# Substitutions in a minibinder against a DUF4279 domain-containing protein

The target was a DUF4279 domain-containing protein from Gammaproteobacteria.

Target sequence: MCAFLFFYGRQRYAALAIFSSALGPFMGAFEYSQATLRIFGDDLIPEDVSNLLGGTATKSKKKGDEDVSKISGKVRIAKTGSWHFQAKKREPEDLNAQIEAILSQLTSDLAIWKKLYQSYKVDMFCGLFMGNWNDGFSLSPEIMLALGQRGIVLSLDVYSGSDD

Starting binder sequence: MKKLTFESQFPRESYELLKDDDDFTIEIKGNKAIIIVKDSLAAIAVEYFNEDFDMELLEEEEVAQ

Here is the predicted structure of the unmutated complex.
């Protein structure tokens, strides 16, 4: 095994780049993560999605719903329907646990998921917050399979740290 | 003007909903949403972002217009 370390920041290692193929000791961990299952559609009725999935949305809207700014009274109108189911923030990062927590609270009936992804856009929207110059994460085979069987797109939104 | 710094669980998603509002500016840095708003609107803004966008106020400071 040939070892080349990728090191920036405050730690140095002498190791093979091949070791970084997913789980290398030189890959930093994200400070925390967030995950939300999201379902979108112009004809989406939030209560119907909740009934199909067996869970209550964290947030939801019908197309045309109004959000009135308390600052100015300006009205924002929802351009599509949406249904969100949000996991608790994990610090340090643990997307596998968050995705499992979401899916374990909802139906395991893949036929229901097929109806949803045939009618709507479905993703697992994940926020990843860096604490180092080089951070990484892994999804387990079980989580990848669960997302794939349900037609759930993995969407990643990665944030650098607070430094300018 | 007031500069309000909030912690947000989904700062990008909040930004996309709020970026086109004329009453304030919003910028995202890491897990923080930074909002600049007129002094007269700051108290209402703090309440609005906390209640409707689940943002926690971390810092408030006076800044030049």

All structures and effects on binding were computed, not measured.

## Arg12Asn

Arg12, in the binder's first helix, lay against target Asp157 and Tyr159, with a backbone hydrogen bond to the latter. Predicted affinity after Arg12Asn was essentially unchanged, and the starting design remained the running best. Asparagine lost Asp157 but kept both Tyr159 interactions, which may have sufficed.

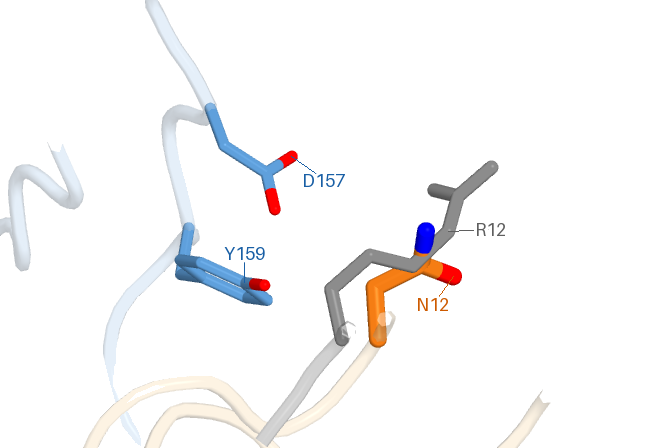
Arg12Asn beside target Asp157 and Tyr159, with the old side chain gray, the new one orange and target residues blue. Each close-up shows one of several predicted models, with close polar atoms joined by dashes; the description keeps to bonds found in a majority of the models.

## Ser14Thr

Binder Ser14, also in the first helix, had no lasting contact with the target. With Ser14Thr, affinity was predicted to be neither gained nor lost, and the substitution was not kept. Threonine likewise found no steady partner.

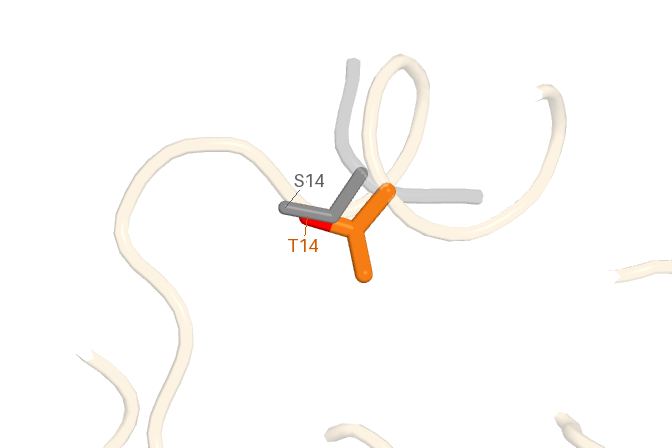
Ser14Thr, with no target residue near enough to draw.

## Tyr48Val and Asp52Gln

In the binder's second helix, Tyr48 hydrogen-bonded to target Asp67 and Arg76 and rested on Ser69, Lys70 and Ile71. Binder Asp52 formed a salt bridge with target Lys70, close to the like-charged Asp67. Grafting both substitutions onto the running best loosened its predicted grip. The mutant could not be placed reliably. Losing the ring, the charge or both could have been responsible.

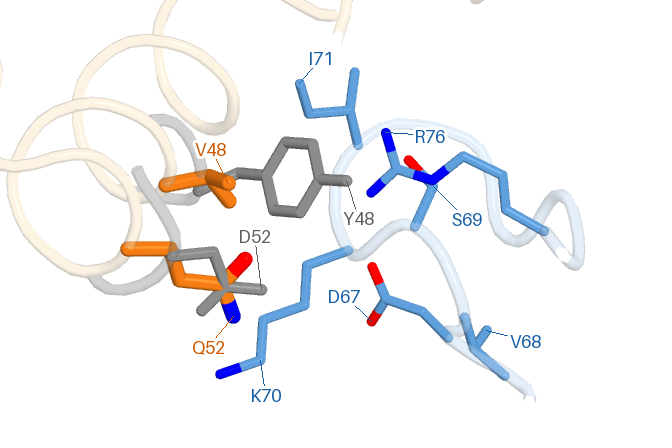
Tyr48Val and Asp52Gln with target Asp67 through Ile71 and Arg76.

## Gln9Leu and Leu17Val

Binder loop residue Gln9 grazed target Gln34, Gln86 and Phe129, while Leu17 in the first helix brushed target Arg76. The mutant was predicted to gain affinity and became the running best. Leu9 settled against target Gln34 and Lys89, and Val17 against target Arg76, adding a backbone hydrogen bond. Binder Asp21 gained a hydrogen bond to target Ser69, although binder Phe10 lost target Thr36 and Phe125. Closer nonpolar packing may have helped, but neither substitution was tested alone.

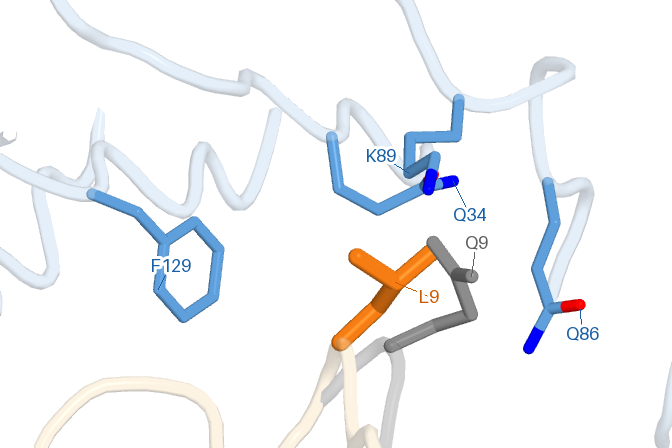
Gln9Leu with target Gln34, Gln86, Lys89 and Phe129.

## Asp23Gly

Asp23, in a binder loop, leaned on target Ser72. Under Asp23Gly, the modelled interaction was strongly disfavoured. No dependable pose emerged. In this sequence background, glycine may have left the loop too flexible.

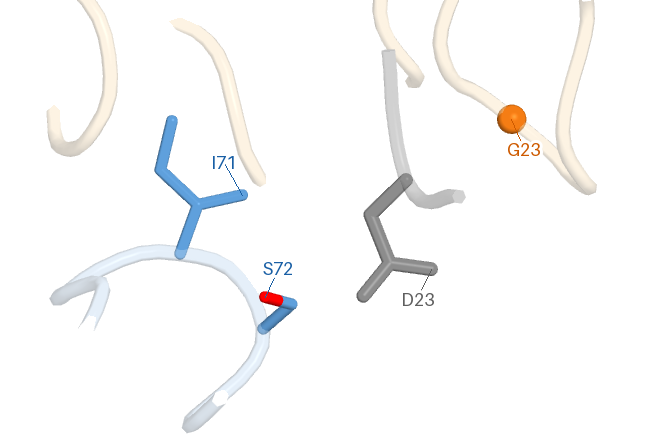
Asp23Gly laid onto the earlier design's pose, with target Ile71 and Ser72.

## Asp23Met and Phe24Tyr

Binder Asp23 touched target Ser72, and its loop neighbour Phe24 touched target Ile71. The binder bearing both substitutions fell far short of the running best in the predictions. Its placement was uncertain, so contacts could not show which change mattered.

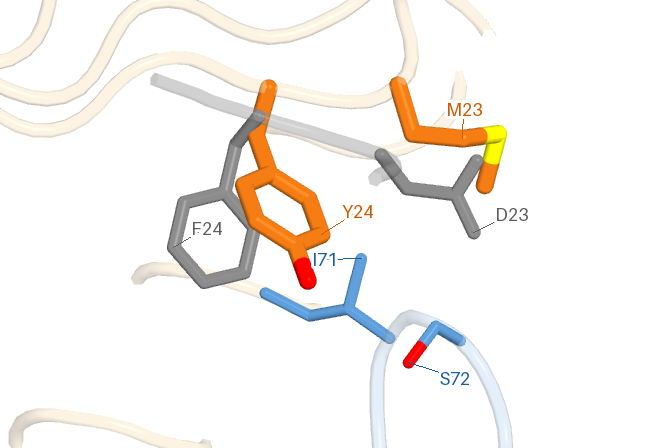
Asp23Met and Phe24Tyr laid onto the earlier design's pose, with target Ile71 and Ser72.

## Phe10Leu and Phe53Trp

Binder loop residue Phe10 rested on target Gln34 and Gln86, whereas Phe53 in the second helix had no steady target partner. Predicted affinity after these substitutions was reduced. Leu10 met target Phe125 instead, and Trp53 only skimmed target Lys59 and Asp67. The second helix gained some packing, but binder Leu9, Val17 and Asp21 all lost interactions. A flat ring may suit the glutamines better, though Trp53 could share the blame.

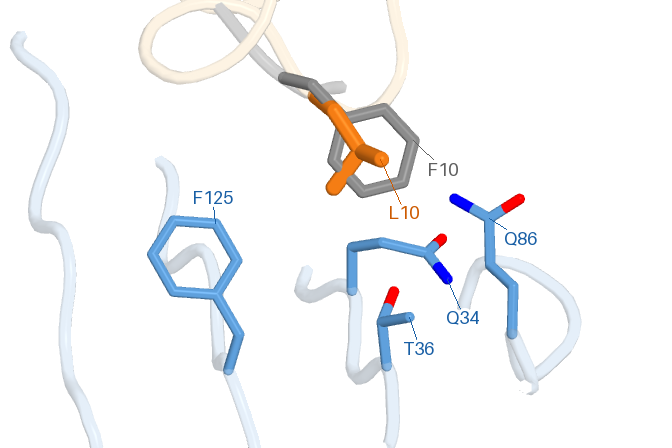
Phe10Leu with target Gln34, Thr36, Gln86 and Phe125.

## Pro11Val and Asp54Gln

Pro11, in the binder's first helix, sat against target Phe129 and Tyr159, and binder loop residue Asp54 formed a salt bridge with target Lys59. As a result of the two substitutions, computed affinity fell. No trustworthy pose was found. The cost may have come from removing proline's fit against the aromatic rings, neutralising the aspartate, or both.

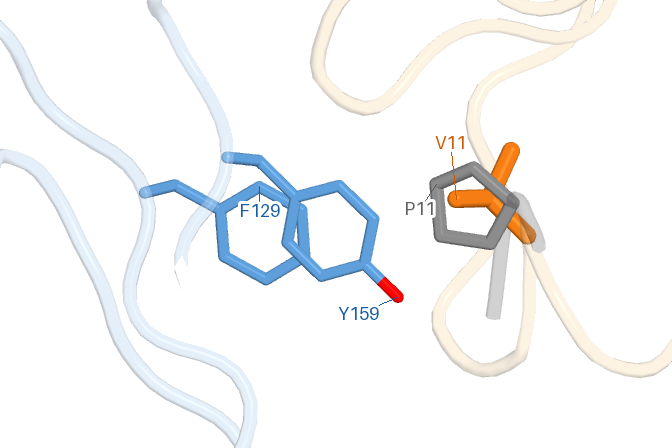
Pro11Val with target Phe129 and Tyr159.

## Tyr48Trp

Binder Tyr48 covered target Ser69, Lys70 and Ile71 and hydrogen-bonded to Arg76. Grafting Tyr48Trp onto the running best left its predicted grip about the same, and it was not kept. Tryptophan preserved the packing without the hydrogen bond. Binder Ile44 gained contact with target Lys70 and Ile71, while binder Phe49 lost its packing and Asp52 its salt bridge. Either aromatic side chain seemed adequate.

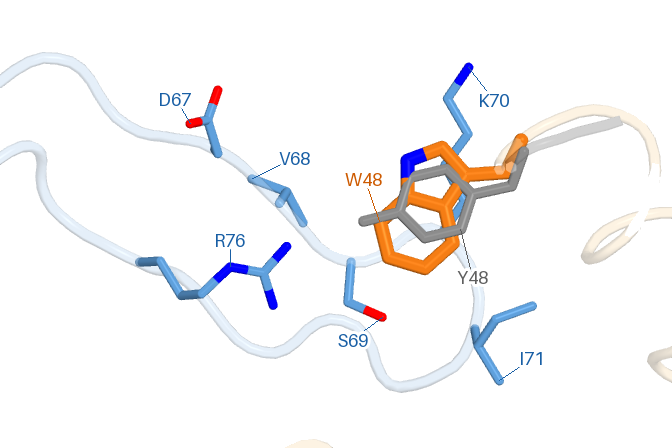
Tyr48Trp with target Asp67 through Ile71 and Arg76.

## Glu7Arg

Glu7, on the binder's first strand, formed a salt bridge with target Lys89. The Glu7Arg mutant was predicted to gain affinity and became the running best. Arginine paired with target Glu91 and lay against Tyr32, to which binder Ser8 gained a backbone hydrogen bond. These gains apparently outweighed the like charge of target Lys89 nearby and the loss of some interactions at binder Arg12 and Val17.

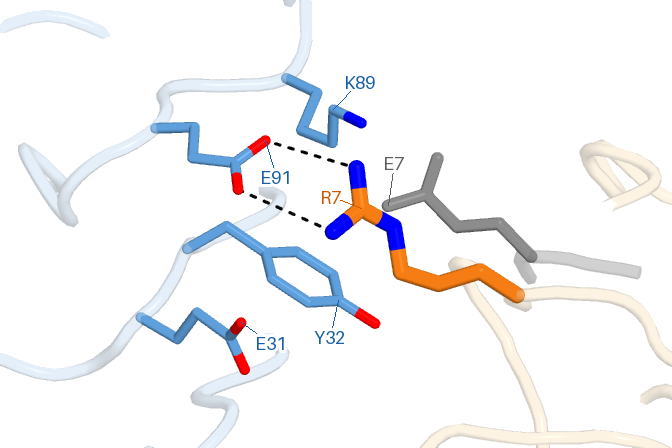
Glu7Arg with target Glu31, Tyr32, Lys89 and Glu91.

## Leu9Gln and Asp23Gly

Binder Leu9 contacted target Tyr32, Gln34 and Lys89, and binder Asp23 still touched target Ser72. Under these substitutions, the predicted interaction was heavily disfavoured. The mutant had no well-defined pose. Asp23Gly had already been costly alone, so the effect of restoring polar glutamine was unclear.

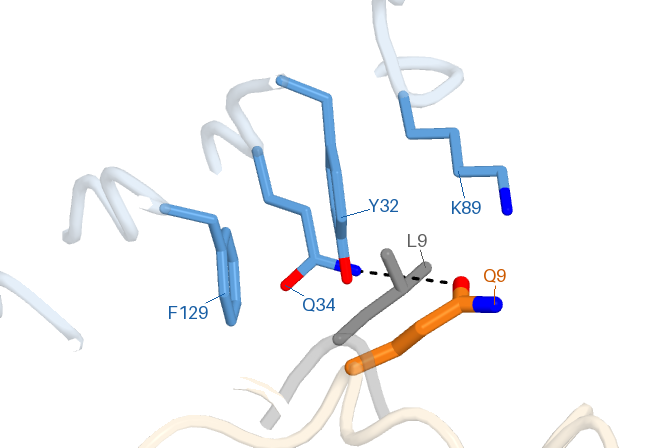
Leu9Gln with target Tyr32, Gln34, Lys89 and Phe129.

## Val17Leu and Asp23Gly

Binder Val17 rested on target Arg76, and binder Asp23 on target Ser72. The binder bearing both substitutions outperformed the running best in the predictions and replaced it. Leu17 stayed against target Arg76, while Gly23 only grazed target Ile71 and Ser72. Binder Arg12 regained its salt bridge to target Asp157 and its packing on Tyr159, though binder Ala45 and Phe49 left target Ile71.

Both earlier Gly23 mutants had carried Val17, so the longer, more helix-friendly leucine may have let the binder accommodate glycine. Whether glycine itself contributed was not established.

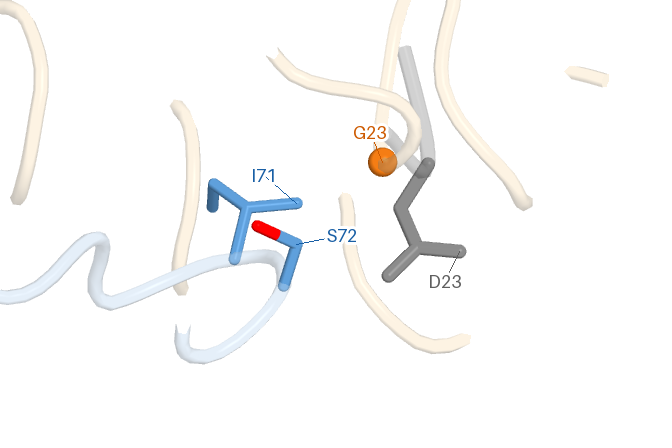
Asp23Gly with target Ile71 and Ser72.

## Leu9Ile and Asp54Gly

Binder Leu9 lay against target Tyr32 and Lys89, and binder Asp54 paired with target Lys59. Predicted affinity after these substitutions was reduced. Ile9 kept leucine's partners and added target Gln34, whereas Gly54 made no lasting contact. The missing salt bridge was the likelier cause, although it was not isolated.

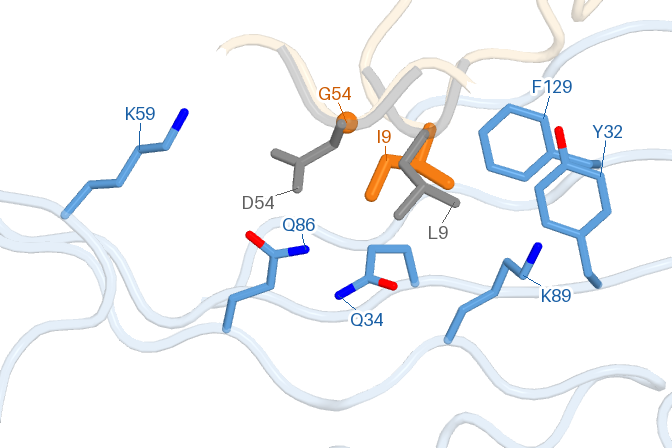
Leu9Ile and Asp54Gly with target residues including Tyr32, Gln34, Lys59 and Lys89.

## Arg12Trp and Leu17Gln

Binder Arg12 engaged target Asp157 and Tyr159, and binder Leu17 leaned on target Arg76. As a result of the two substitutions, much predicted affinity was lost. Trp12 kept the Tyr159 interactions but not the salt bridge, and Gln17 scarcely reached Arg76. Since uncharged Asn12 had been tolerated in the starting design, tryptophan's bulk or the loss of leucine's packing may have mattered more than charge.

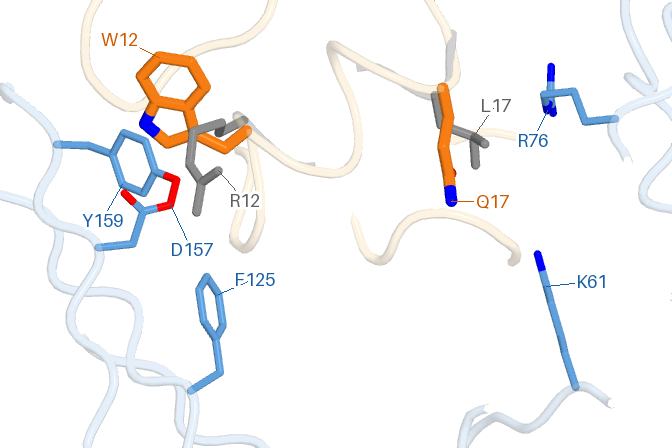
Arg12Trp and Leu17Gln with target Lys61, Arg76, Phe125, Asp157 and Tyr159.

## Asp21Gln

Binder loop residue Asp21 hydrogen-bonded to target Ser69 and Ser72 and formed a salt bridge with Arg76. Grafting Asp21Gln onto the running best greatly loosened its modelled grip. Glutamine kept only the Ser69 bond, and binder Tyr48 lost its hydrogen bond to target Arg76. The short, charged aspartate had probably organised this polar network.

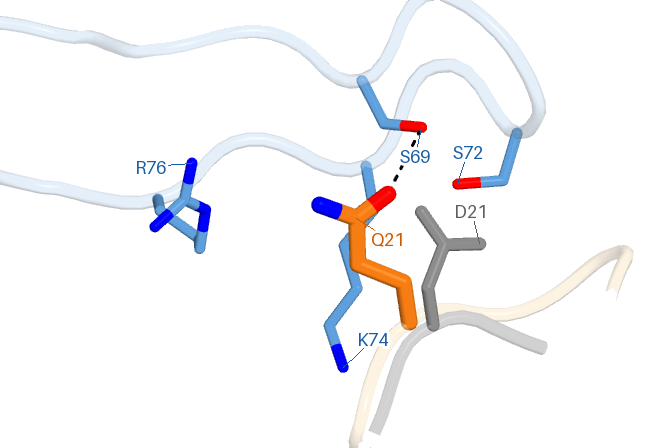
Asp21Gln with target Ser69, Ser72, Lys74 and Arg76.

## Arg7Ile and Asn31Phe

Binder Arg7 touched target Tyr32 and paired with Glu91. Binder loop residue Asn31 hydrogen-bonded to target Tyr32 and nestled against it and Phe129. The mutant was predicted to lose much of its affinity and could not be positioned with confidence. Neither hydrophobic replacement could supply the original polar interaction, which may explain the drop.

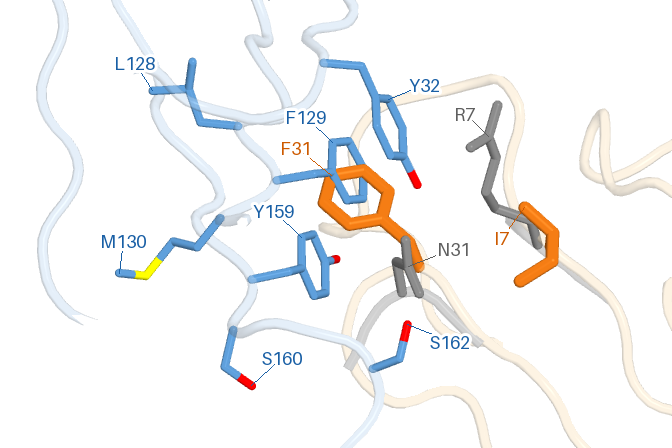
Arg7Ile and Asn31Phe laid onto the earlier design's pose, with target residues including Tyr32, Phe129 and Tyr159.

## Asp54Trp

Binder Asp54 held its salt bridge to target Lys59. Under Asp54Trp, the computed interaction was strongly disfavoured. Tryptophan pressed against target Lys59, His84 and Gln86 and hydrogen-bonded to Gln86, but the binder shifted, and its Leu9 lost target Tyr32 and Lys89. The added contacts apparently could not repay the lost charge pair and the displacement.

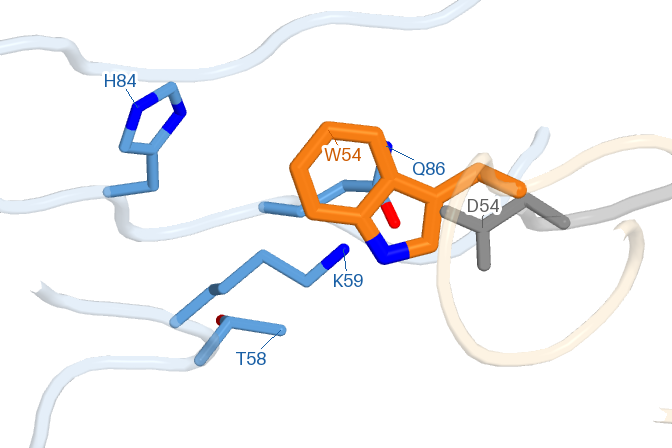
Asp54Trp with target Thr58, Lys59, His84 and Gln86.

## The overall best design

The Val17Leu and Asp23Gly mutant was the overall best, ranking far above the start with a confidently predicted interface. Because position 17 had returned to leucine, it differed from the start only by Glu7Arg, Gln9Leu and Asp23Gly.

Final binder sequence: MKKLTFRSLFPRESYELLKDDDGFTIEIKGNKAIIIVKDSLAAIAVEYFNEDFDMELLEEEEVAQ

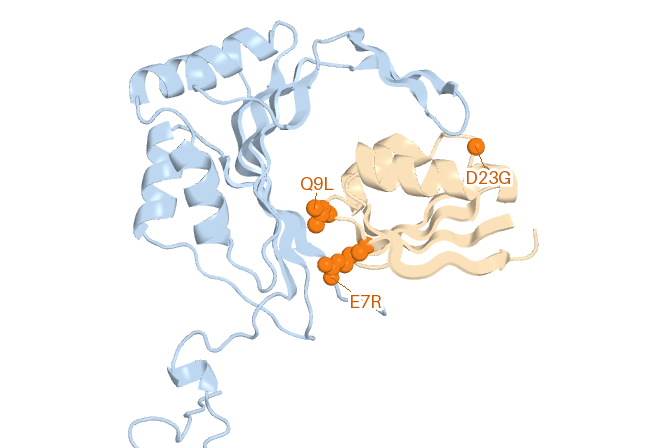
The final complex, with the target pale blue, the binder pale orange and side chains that differ from the start as orange spheres.

## What this target wants from a binder

The predictions most clearly favoured three charged binder residues, each tested alone: Arg7 facing target Glu91 and Tyr32, Asp21 joining target Ser69, Ser72 and Arg76, and Asp54 paired with target Lys59.

Paired substitutions gave less direct support to nonpolar binder side chains: Leu9 on target Tyr32 and Lys89, Phe10 on target Gln34, Gln86 and Phe125, Pro11 on target Phe129 and Tyr159, Leu17 on target Arg76, and Phe24 on target Ile71. Similar evidence supported binder Asn31 beside target Tyr32 and binder Asp52 beside target Lys70. Binder position 48 accepted tyrosine or tryptophan over target Ser69 to Ile71, and positions 12 and 14 tolerated asparagine and threonine, respectively.

The predictions argued against removing the charges at binder positions 21 and 54, and against trading well-matched polar contacts for hydrophobic bulk. Glycine at position 23 fared well only alongside Leu17, in a binder that also carried Arg7 and Leu9.